# Varying an antibody Fv against an archaeal GYD domain protein

The target is a GYD domain-containing protein from Archaea.

Target sequence: MWLQMPFFVSLAKWRTKPTKDMVQQADRLWNKFRDEGGKVVSAYWTIGRYDAVVTIEAPSEKAALKALMRWGDLLHTETLVAIPRDEAVKLLE

Starting Fv, numbered sequentially along each chain (H: marks heavy-chain residues, L: light-chain residues, and target residues have no prefix): VH: QVQLVQSGAEVKKPGSSVKVSCKASGYTFTTHPIHWVRQAPGQGLEWMGIITPEDDSTYYNQRFKGRVTITADESTSTAYMELSSLRSEDTAVYYCARPLPGTLSFAYWGQGTLVTVSS VL: DIVMTQTPLSLSVTPGQPASISCRSSQSLLDSFGNQLLHWYLQKPGQSPQLLIYKASNRASGVPDRFSGSGSGTDFTLKISRVEAEDVGVYYCMQSFQLPYTFGQGTKLEIK

Folding the sequences together gives this model.
Amino acid sequence: MWLQMPFFVSLAKWRTKPTKDMVQQADRLWNKFRDEGGKVVSAYWTIGRYDAVVTIEAPSEKAALKALMRWGDLLHTETLVAIPRDEAVKLLE
Amino acid sequence: QVQLVQSGAEVKKPGSSVKVSCKASGYTFTTHPIHWVRQAPGQGLEWMGIITPEDDSTYYNQRFKGRVTITADESTSTAYMELSSLRSEDTAVYYCARPLPGTLSFAYWGQGTLVTVSS
Amino acid sequence: DIVMTQTPLSLSVTPGQPASISCRSSQSLLDSFGNQLLHWYLQKPGQSPQLLIYKASNRASGVPDRFSGSGSGTDFTLKISRVEAEDVGVYYCMQSFQLPYTFGQGTKLEIK
């Protein structure tokens, strides 16, 4: 069984009304995250309490935190450490 | 221009360790990761791991089971790969590589360092 | 780990003729941003690998336009429209969709 990179689910809210410039800045931050070994598993803009939900894989919790801290000027985030369902079910032994 | 210059060839005995250096120039060392890739004689390429010199974070291919350690020295713009508990199958050319930003592809490669493990 | 399978493993081509190399991945290499994270490298005899094509279809700087890449998802192709003597070497595909990055077995191109 190979070790998986940890998953994170981030619930995000724009600090100000988003603009195309802010989206371009966000895209550059995603490029840097990926360059550092990260992966964006899914990303959605959402309606309701949050503006976006993003699932990522990162090489470590430190790598995930570093990436998420870069977003601080654009977004307020709540980030969950996540385990895939199939792996989590195995813990019920 | 971006250059990655590696240390010279080494001959090692089984059970020992080797540390290969990769000196980067032509860019700000902390702005891009360094990867390590090896190639056994007559074989394909195998990715070993990545370091982000900005904060020394690393990720290793689990195939090496903790035998690989990658480090970086910002003051000398040099990355290092250390492989311990050497076996004959670790005989290979070891490369450092740097991505082309935003593409996740290796645009820049060191010249390679032959490590030979024999009795 | 994502398995990368190249075909053929060896290719012998008359100069001036086209060549085609296939690379198949065990899962899709399309990321959430629309990138096909498949790259092609050439390793000439005695040299380090050199980047030819990144993100399936983009030629790296200095690569002649006789090289082209195509494909999506799990199936990718490198084409050389007219093989030249300097094209001899081993061609590798690599995925960077997830860690660990993995390479195909290589395709050795020789001149007939």
């Amino acid at each position: 069984m190979w070790l998986q990179m940890p998953f994170f689910v981030s619930l995000a809210k724009w600090r100000t009304k988003p603009t195309k410039d802010m989206v371009q800045q966000a895209d550059r931050l995603w490029n840097k995250f990926r360059d550092e070994g990260g992966k964006v598993v899914s990303a959605y803009w959402t309606i309701g309490r949050y503006d976006a939900v993003v699932t990522i894989e990162a090489p470590s919790e430190k790598a995930a935190l570093k990436a998420l801290m870069r977003w601080g000027d654009l977004l307020h985030t709540e980030t969950l450490v996540a385990i895939p369902r199939d792996e989590a079910v195995k813990l019920l032994e | 221009q971006v250059q990655l210059v590696q240390s010279g060839a080494e001959v090692k005995k089984p059970g020992s360790s080797v540390k290969v250096s990769c000196k980067a120039s032509g860019y700000t060392f902390t702005t891009h990761p360094i990867h390590w890739v090896r190639q056994a004689p007559g074989q394909g390429l195998e990715w070993m791991g990545i370091i982000t010199p900005e904060d020394d974070s690393t990720y290793y291919n689990q195939r090496f089971k903790g035998r690989v350690t990658i480090t970086a020295d910002e003051s000398t713009s040099t990355a290092y790969m250390e492989l311990s508990s050497l076996r004959s199958e670790d005989t290979a050319v070891y490369y450092c590589a740097r991505p082309l930003p935003g593409t996740l592809s290796f645009a820049y490669w060191g010249q390679g360092t032959l490590v030979t493990v024999s009795s | 780990d994502i398995v990368m399978t190249q075909t053929p493993l060896s290719l012998s081509v008359t100069p001036g003729q086209p060549a085609s190399i296939s690379c198949r991945s065990s899962q899709s290499l399309l990321d959430s941003f629309g990138n096909q994270l498949l790259h092609w490298y050439l390793q000439k005899p005695g040299q380090s690998p050199q980047l030819l094509i990144y993100k399936a279809s983009n030629r790296a700087s200095g690569v002649p336009d006789r090289f082209s890449g195509s494909g999506s998802g799990t199936d990718f192709t490198l084409k050389i429209s007219r093989v030249e003597a300097e094209d001899v070497g081993v061609y590798y595909c690599m995925q960077s969709f997830q860690l660990p990055y993995t390479f195909g077995q290589g395709t050795k191109l020789e001149i007939k």

All structures and binding outcomes here are computed predictions, with no affinity measurements behind them.

Step 1. The swap H:D55Y changes a CDR-H2 aspartate that lies against Lys62 and Lys66, making a backbone hydrogen bond to the first and a salt bridge to the second. Predicted affinity rises sharply, and the variant becomes the running best. H:Tyr55 hydrogen-bonds to Glu36 and packs against Glu36, Lys62, Ala63 and Lys66, while H:Ser57 gains a hydrogen bond to Ser60. A ring spanning two helical segments seems to be worth more than the salt bridge it replaces.

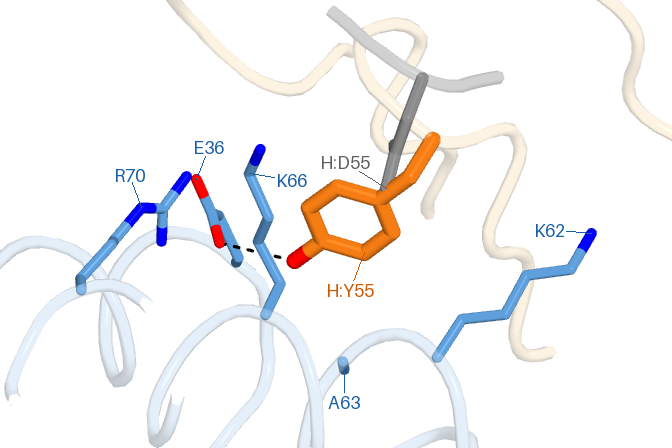
H:D55Y beside Glu36, Lys62, Ala63 and Lys66, with the old side chain gray, the new one orange and target residues blue. Here and below, any dashes link polar atoms that lie close in one sampled model; some don't hold up in repeat predictions, and the text doesn't count them.

Step 2. In CDR-L1, L:S32V replaces a serine that hydrogen-bonds to the backbone of Val40. The design ranks better and is carried forward. L:Val32 rests against Val40, and neighboring L:Asp31 gains a salt bridge to Arg34. The benefit may come from the nonpolar contact with the target's strand, from the new charge pair, or from both.

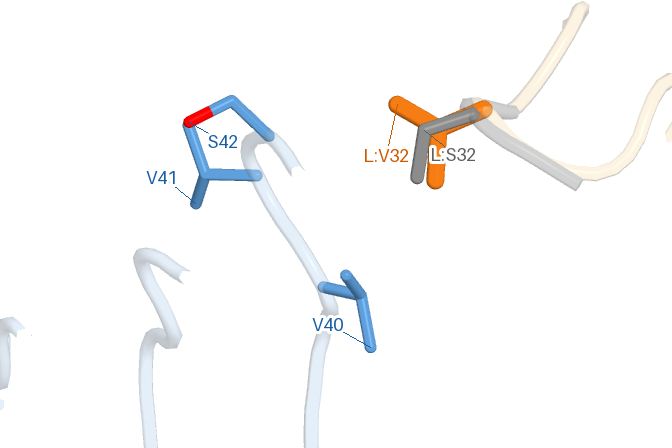
L:S32V with target residues Val40, Val41 and Ser42.

Step 3. L:Phe97 in CDR-L3 leans on Lys39, and L:F97D exchanges its ring for a carboxylate. Predicted affinity is essentially unchanged, so the running best keeps phenylalanine. L:Asp97 forms a salt bridge with Lys39, which perhaps only repays the lost packing and the cost of drawing water away from the charges.

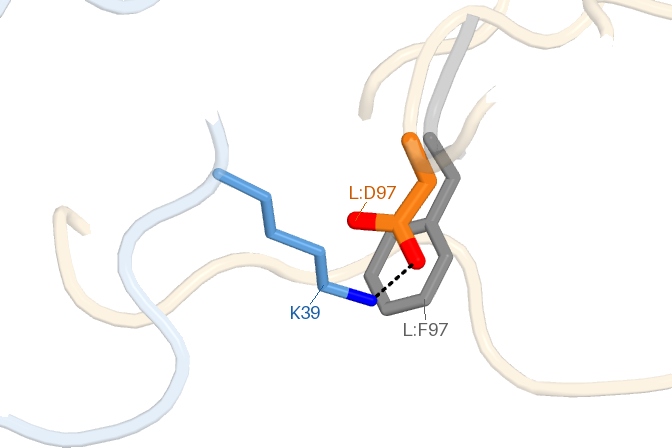
L:F97D next to the target's Lys39.

Step 4. H:Y59I puts isoleucine in place of a CDR-H2 tyrosine that contacts Met5 and Pro59. This swap is predicted to destabilize the complex and is dropped. Isoleucine reaches Pro59 but not Met5, suggesting that the larger ring is needed to span both loop residues. H:Ile50 also loses Glu36, H:Tyr55 loses Lys62, and H:Ser57 loses its bond to Ser60. New contacts from H:Tyr55 to Arg70 and from H:Tyr60 to Trp2 apparently do not compensate.

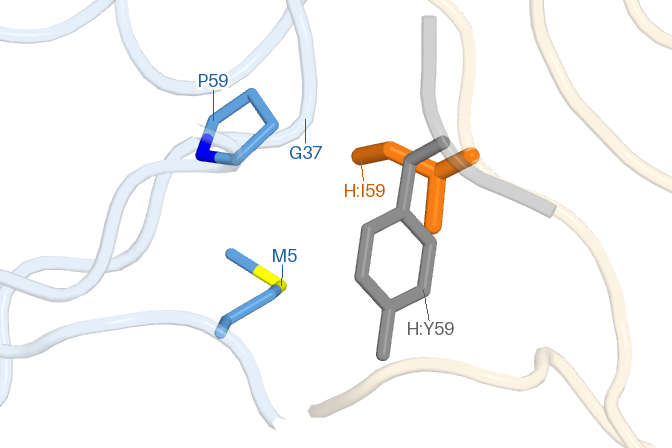
H:Y59I near Met5, Gly37 and Pro59.

Step 5. H:Y55D restores the starting aspartate, removing the ring that touches Glu36, Lys62, Ala63 and Lys66. The variant ranks worse than the running best, and tyrosine stays. Aspartate regains the Lys66 salt bridge but touches nothing else, and the contacts of H:Ile50 with Glu36 and H:Ser57 with Ser60 disappear. Broad coverage again appears to outweigh a single charge pair.

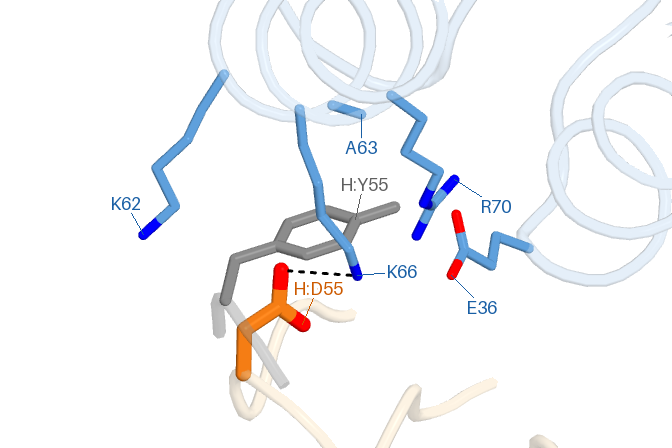
H:Y55D among Glu36, Lys62, Ala63, Lys66 and Arg70.

Step 6. H:S57T adds a methyl group to the CDR-H2 serine that hydrogen-bonds to Ser60. Predicted affinity falls, so serine is retained. Threonine makes no lasting target contact despite its hydroxyl. H:Glu54 loses its salt bridge to Arg70, and H:Tyr55 loses both its Glu36 hydrogen bond and its Ala63 contact. Branching so near the backbone may shift the loop.

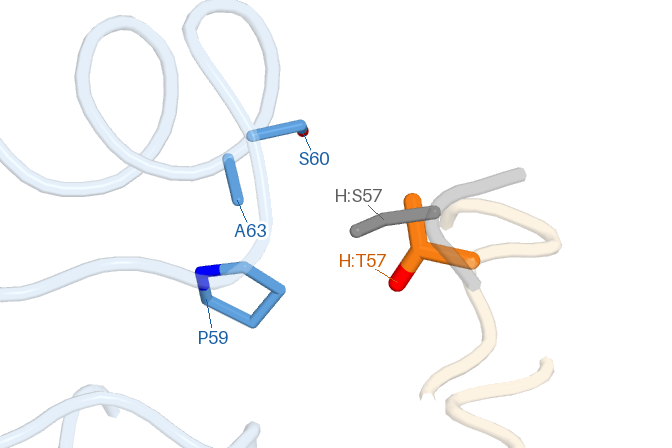
H:S57T with Pro59, Ser60 and Ala63.

Step 7. L:F97V substitutes a small nonpolar side chain for the ring lying against Lys39. The ranking hardly moves, and the running best stands. Valine only grazes the lysine, so close packing at this position probably contributes little.

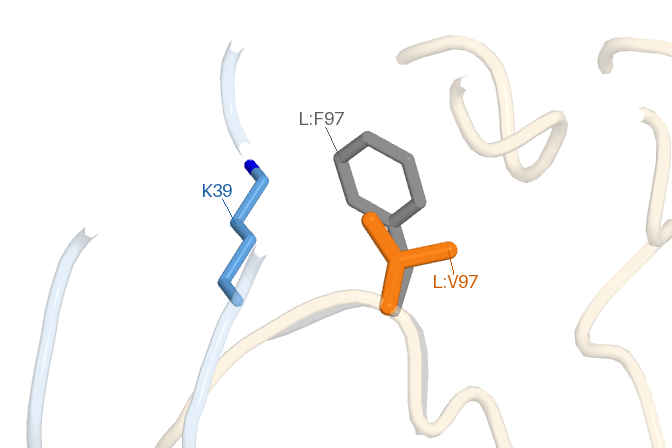
L:F97V beside Lys39.

Step 8. H:Thr52 in CDR-H2 sits against Glu36, and H:T52N turns it into an amide. The design ranks worse and is set aside. Asparagine still touches Glu36, but H:Ile50 no longer does. The compact threonine may let both binder residues fit around the glutamate.

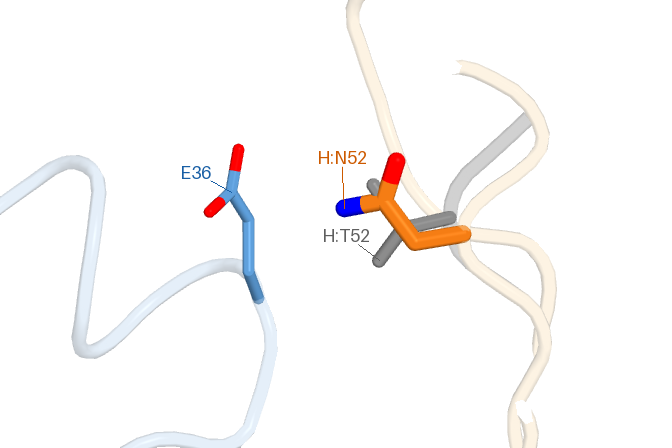
H:T52N and the target's Glu36.

Step 9. L:D31Y replaces the CDR-L1 aspartate paired with Arg34. Predicted affinity falls steeply, and the swap is discarded. The variant cannot be placed reliably on the target, so its contacts are unknown. Loss of the negative charge and added bulk are both plausible causes.

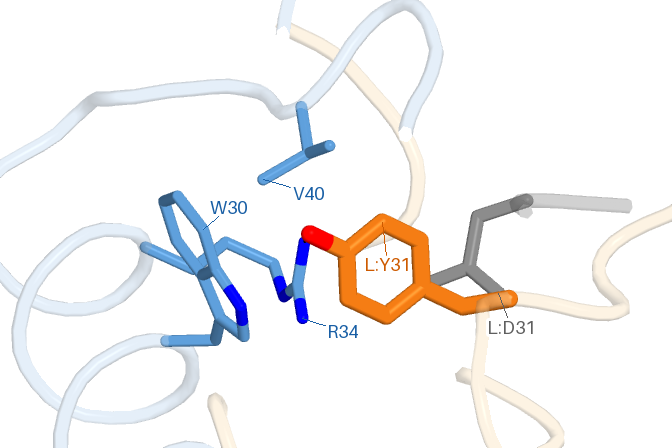
L:D31Y with Trp30, Arg34 and Val40.

Step 10. Also in CDR-L1, L:N35G removes a side chain that just brushes Arg34. The result ranks far worse, and asparagine is kept. Glycine has no persistent target contact; elsewhere H:Pro33 gains a contact with Asp35 and H:Tyr55 loses one with Lys62. These small changes do not explain so large a penalty. Asparagine may support the loop's shape, which a flexible glycine could loosen.

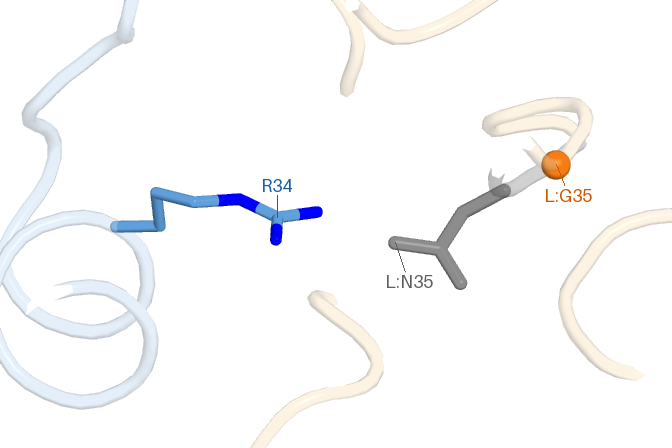
L:N35G near Arg34.

Step 11. L:Phe33 in CDR-L1 nestles against Trp30, Arg34 and Val40, and L:F33I makes it aliphatic. The swap is predicted to destabilize the complex greatly and is not adopted. The modelled arrangement is too uncertain to assign new contacts. A flat aromatic ring probably fits this patch in a way that a branched side chain cannot, even though both are hydrophobic.

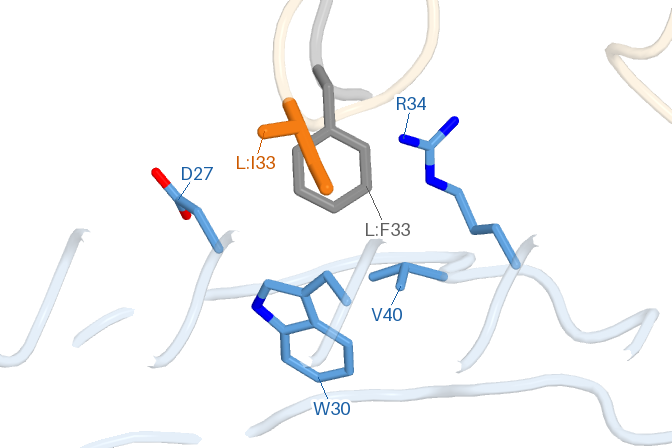
L:F33I with Asp27, Trp30, Arg34 and Val40.

Step 12. H:E54G removes a CDR-H2 glutamate that forms salt bridges with Lys66 and Arg70 while lying near the like-charged Glu36. A large fall in predicted affinity follows, leaving the running best as it is. Glycine holds no steady contact, although H:Tyr55 gains a backbone hydrogen bond to Lys62. The two salt bridges likely outweigh any repulsion from Glu36, and extra flexibility may add to the cost.

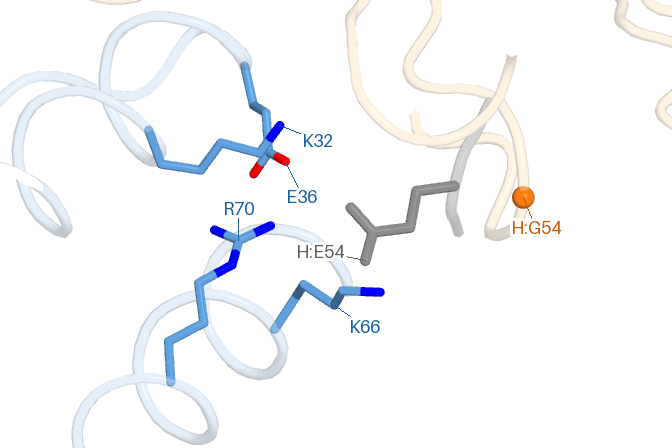
H:E54G among Lys32, Glu36, Lys66 and Arg70.

Step 13. H:Y55R puts arginine where tyrosine hydrogen-bonds to Glu36 and covers Lys62, Ala63 and Lys66. It ranks far worse and is rejected. Arginine keeps much of the packing and forms a salt bridge with Glu36, but brings its positive charge close to Lys66 and Arg70. That repulsion probably contributes, as may the lost contacts of H:Thr31 with Lys32, H:Ile50 with Glu36 and H:Ser57 with Ser60.

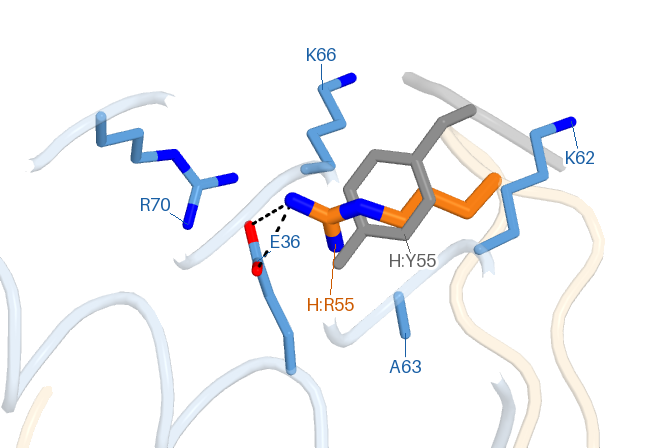
H:Y55R with Glu36, Lys62, Ala63, Lys66 and Arg70.

Step 14. H:I50Q gives a polar side chain to a CDR-H2 position that packs against Glu36. Predicted affinity falls a long way, so isoleucine remains. Glutamine merely skims Gly37. The H:Thr31 bond to Lys32, the H:Glu54 bridge to Arg70 and the H:Tyr55 bond to Glu36 all vanish, while framework residue H:Gln62 meets Trp2. Such scattered changes suggest that isoleucine helps seat the heavy chain.

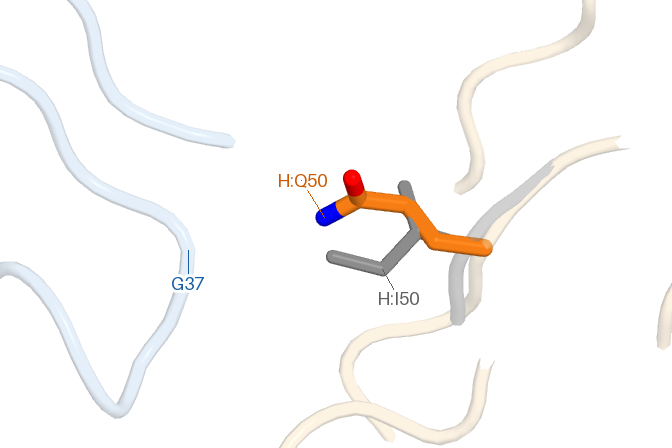
H:I50Q near Gly37, with the old binder laid onto the new pose.

Step 15. H:S57N exchanges the hydroxyl bonded to Ser60 for an amide. The two designs rank about level, and serine stays in the running best. Asparagine preserves the Ser60 hydrogen bond, and H:Tyr55 adds a backbone bond to Lys62. Taken with step 6, this suggests that a larger polar residue is tolerated if its shape allows the bond to Ser60.

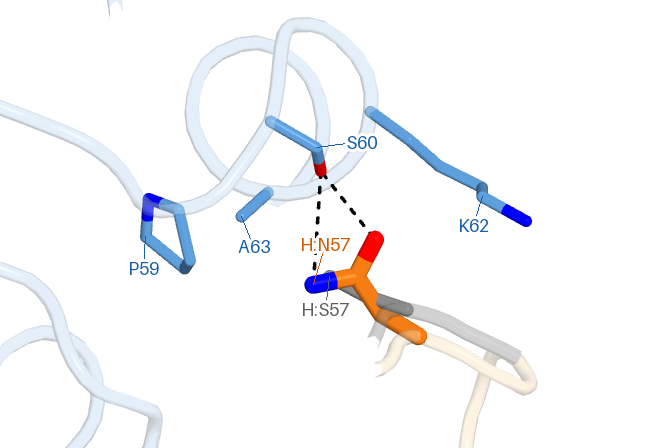
H:S57N beside Pro59, Ser60, Lys62 and Ala63.

Step 16. H:Y55E places glutamate at the site where tyrosine meets Glu36, Lys62, Ala63 and Lys66. The swap is predicted to be strongly destabilizing and is left behind. Glutamate finds no stable partner, and the links from H:Glu54 to Arg70 and from H:Ser57 to Ser60 break. Besides losing the ring's packing, the variant may crowd too much negative charge near H:Glu54 and Glu36.

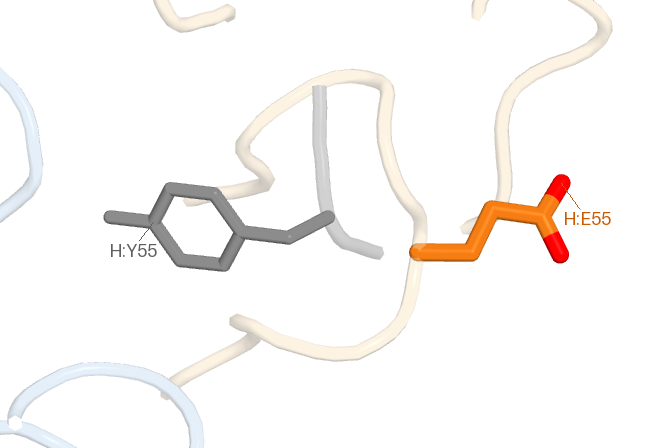
H:Y55E with the old binder laid onto the new pose and no target residue close enough to draw.

Step 17. In CDR-H3, H:P99L replaces a proline that has no consistent contact with the target. Predicted affinity rises, making this the running best. H:Leu99 packs against Asp35, and H:Pro33 gains a contact with Glu36. Leucine probably fills space that proline cannot reach, though freeing the backbone may also help.

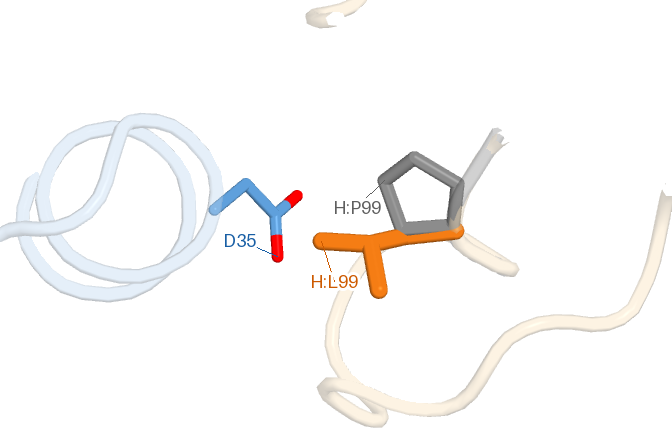
H:P99L next to Asp35.

The best design overall carries H:D55Y, L:S32V and H:P99L. It ranks far better than the start, and its interface is predicted with confidence.

Final Fv: VH: QVQLVQSGAEVKKPGSSVKVSCKASGYTFTTHPIHWVRQAPGQGLEWMGIITPEYDSTYYNQRFKGRVTITADESTSTAYMELSSLRSEDTAVYYCARLLPGTLSFAYWGQGTLVTVSS VL: DIVMTQTPLSLSVTPGQPASISCRSSQSLLDVFGNQLLHWYLQKPGQSPQLLIYKASNRASGVPDRFSGSGSGTDFTLKISRVEAEDVGVYYCMQSFQLPYTFGQGTKLEIK

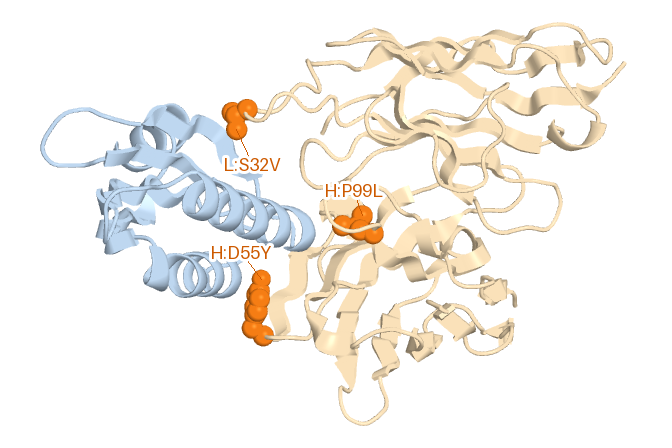
The final complex, with the target pale blue, the binder pale orange and side chains that differ from the start as orange spheres.

On the heavy chain, the predictions favor close packing around Asp35 and Glu36 and along the helix bearing Lys62, Lys66 and Arg70. H:Tyr55 supplies a neutral, hydrogen-bonding ring, and H:Glu54 supplies the negative charge for Lys66 and Arg70. H:Ile50 and H:Thr52 fit against Glu36, H:Leu99 reaches Asp35, and the ring of H:Tyr59 spans Met5 and Pro59. The bond from H:Ser57 to Ser60 can be made about as well by asparagine.

On the light chain, they favor the acid L:Asp31 for Arg34, the small nonpolar L:Val32 for Val40, and the aromatic L:Phe33 against Trp30, Arg34 and Val40. L:Asn35 is worth keeping despite its scant contact, whereas L:Phe97 can give way to aspartate or valine with little predicted effect.

The predictions disfavor a charge of either sign in place of H:Tyr55, glycine in place of H:Glu54 or L:Asn35, and isoleucine in place of the rings of H:Tyr59 or L:Phe33. They also argue against replacing H:Ile50 or H:Thr52 with an amide, L:Asp31 with tyrosine, or H:Ser57 with threonine.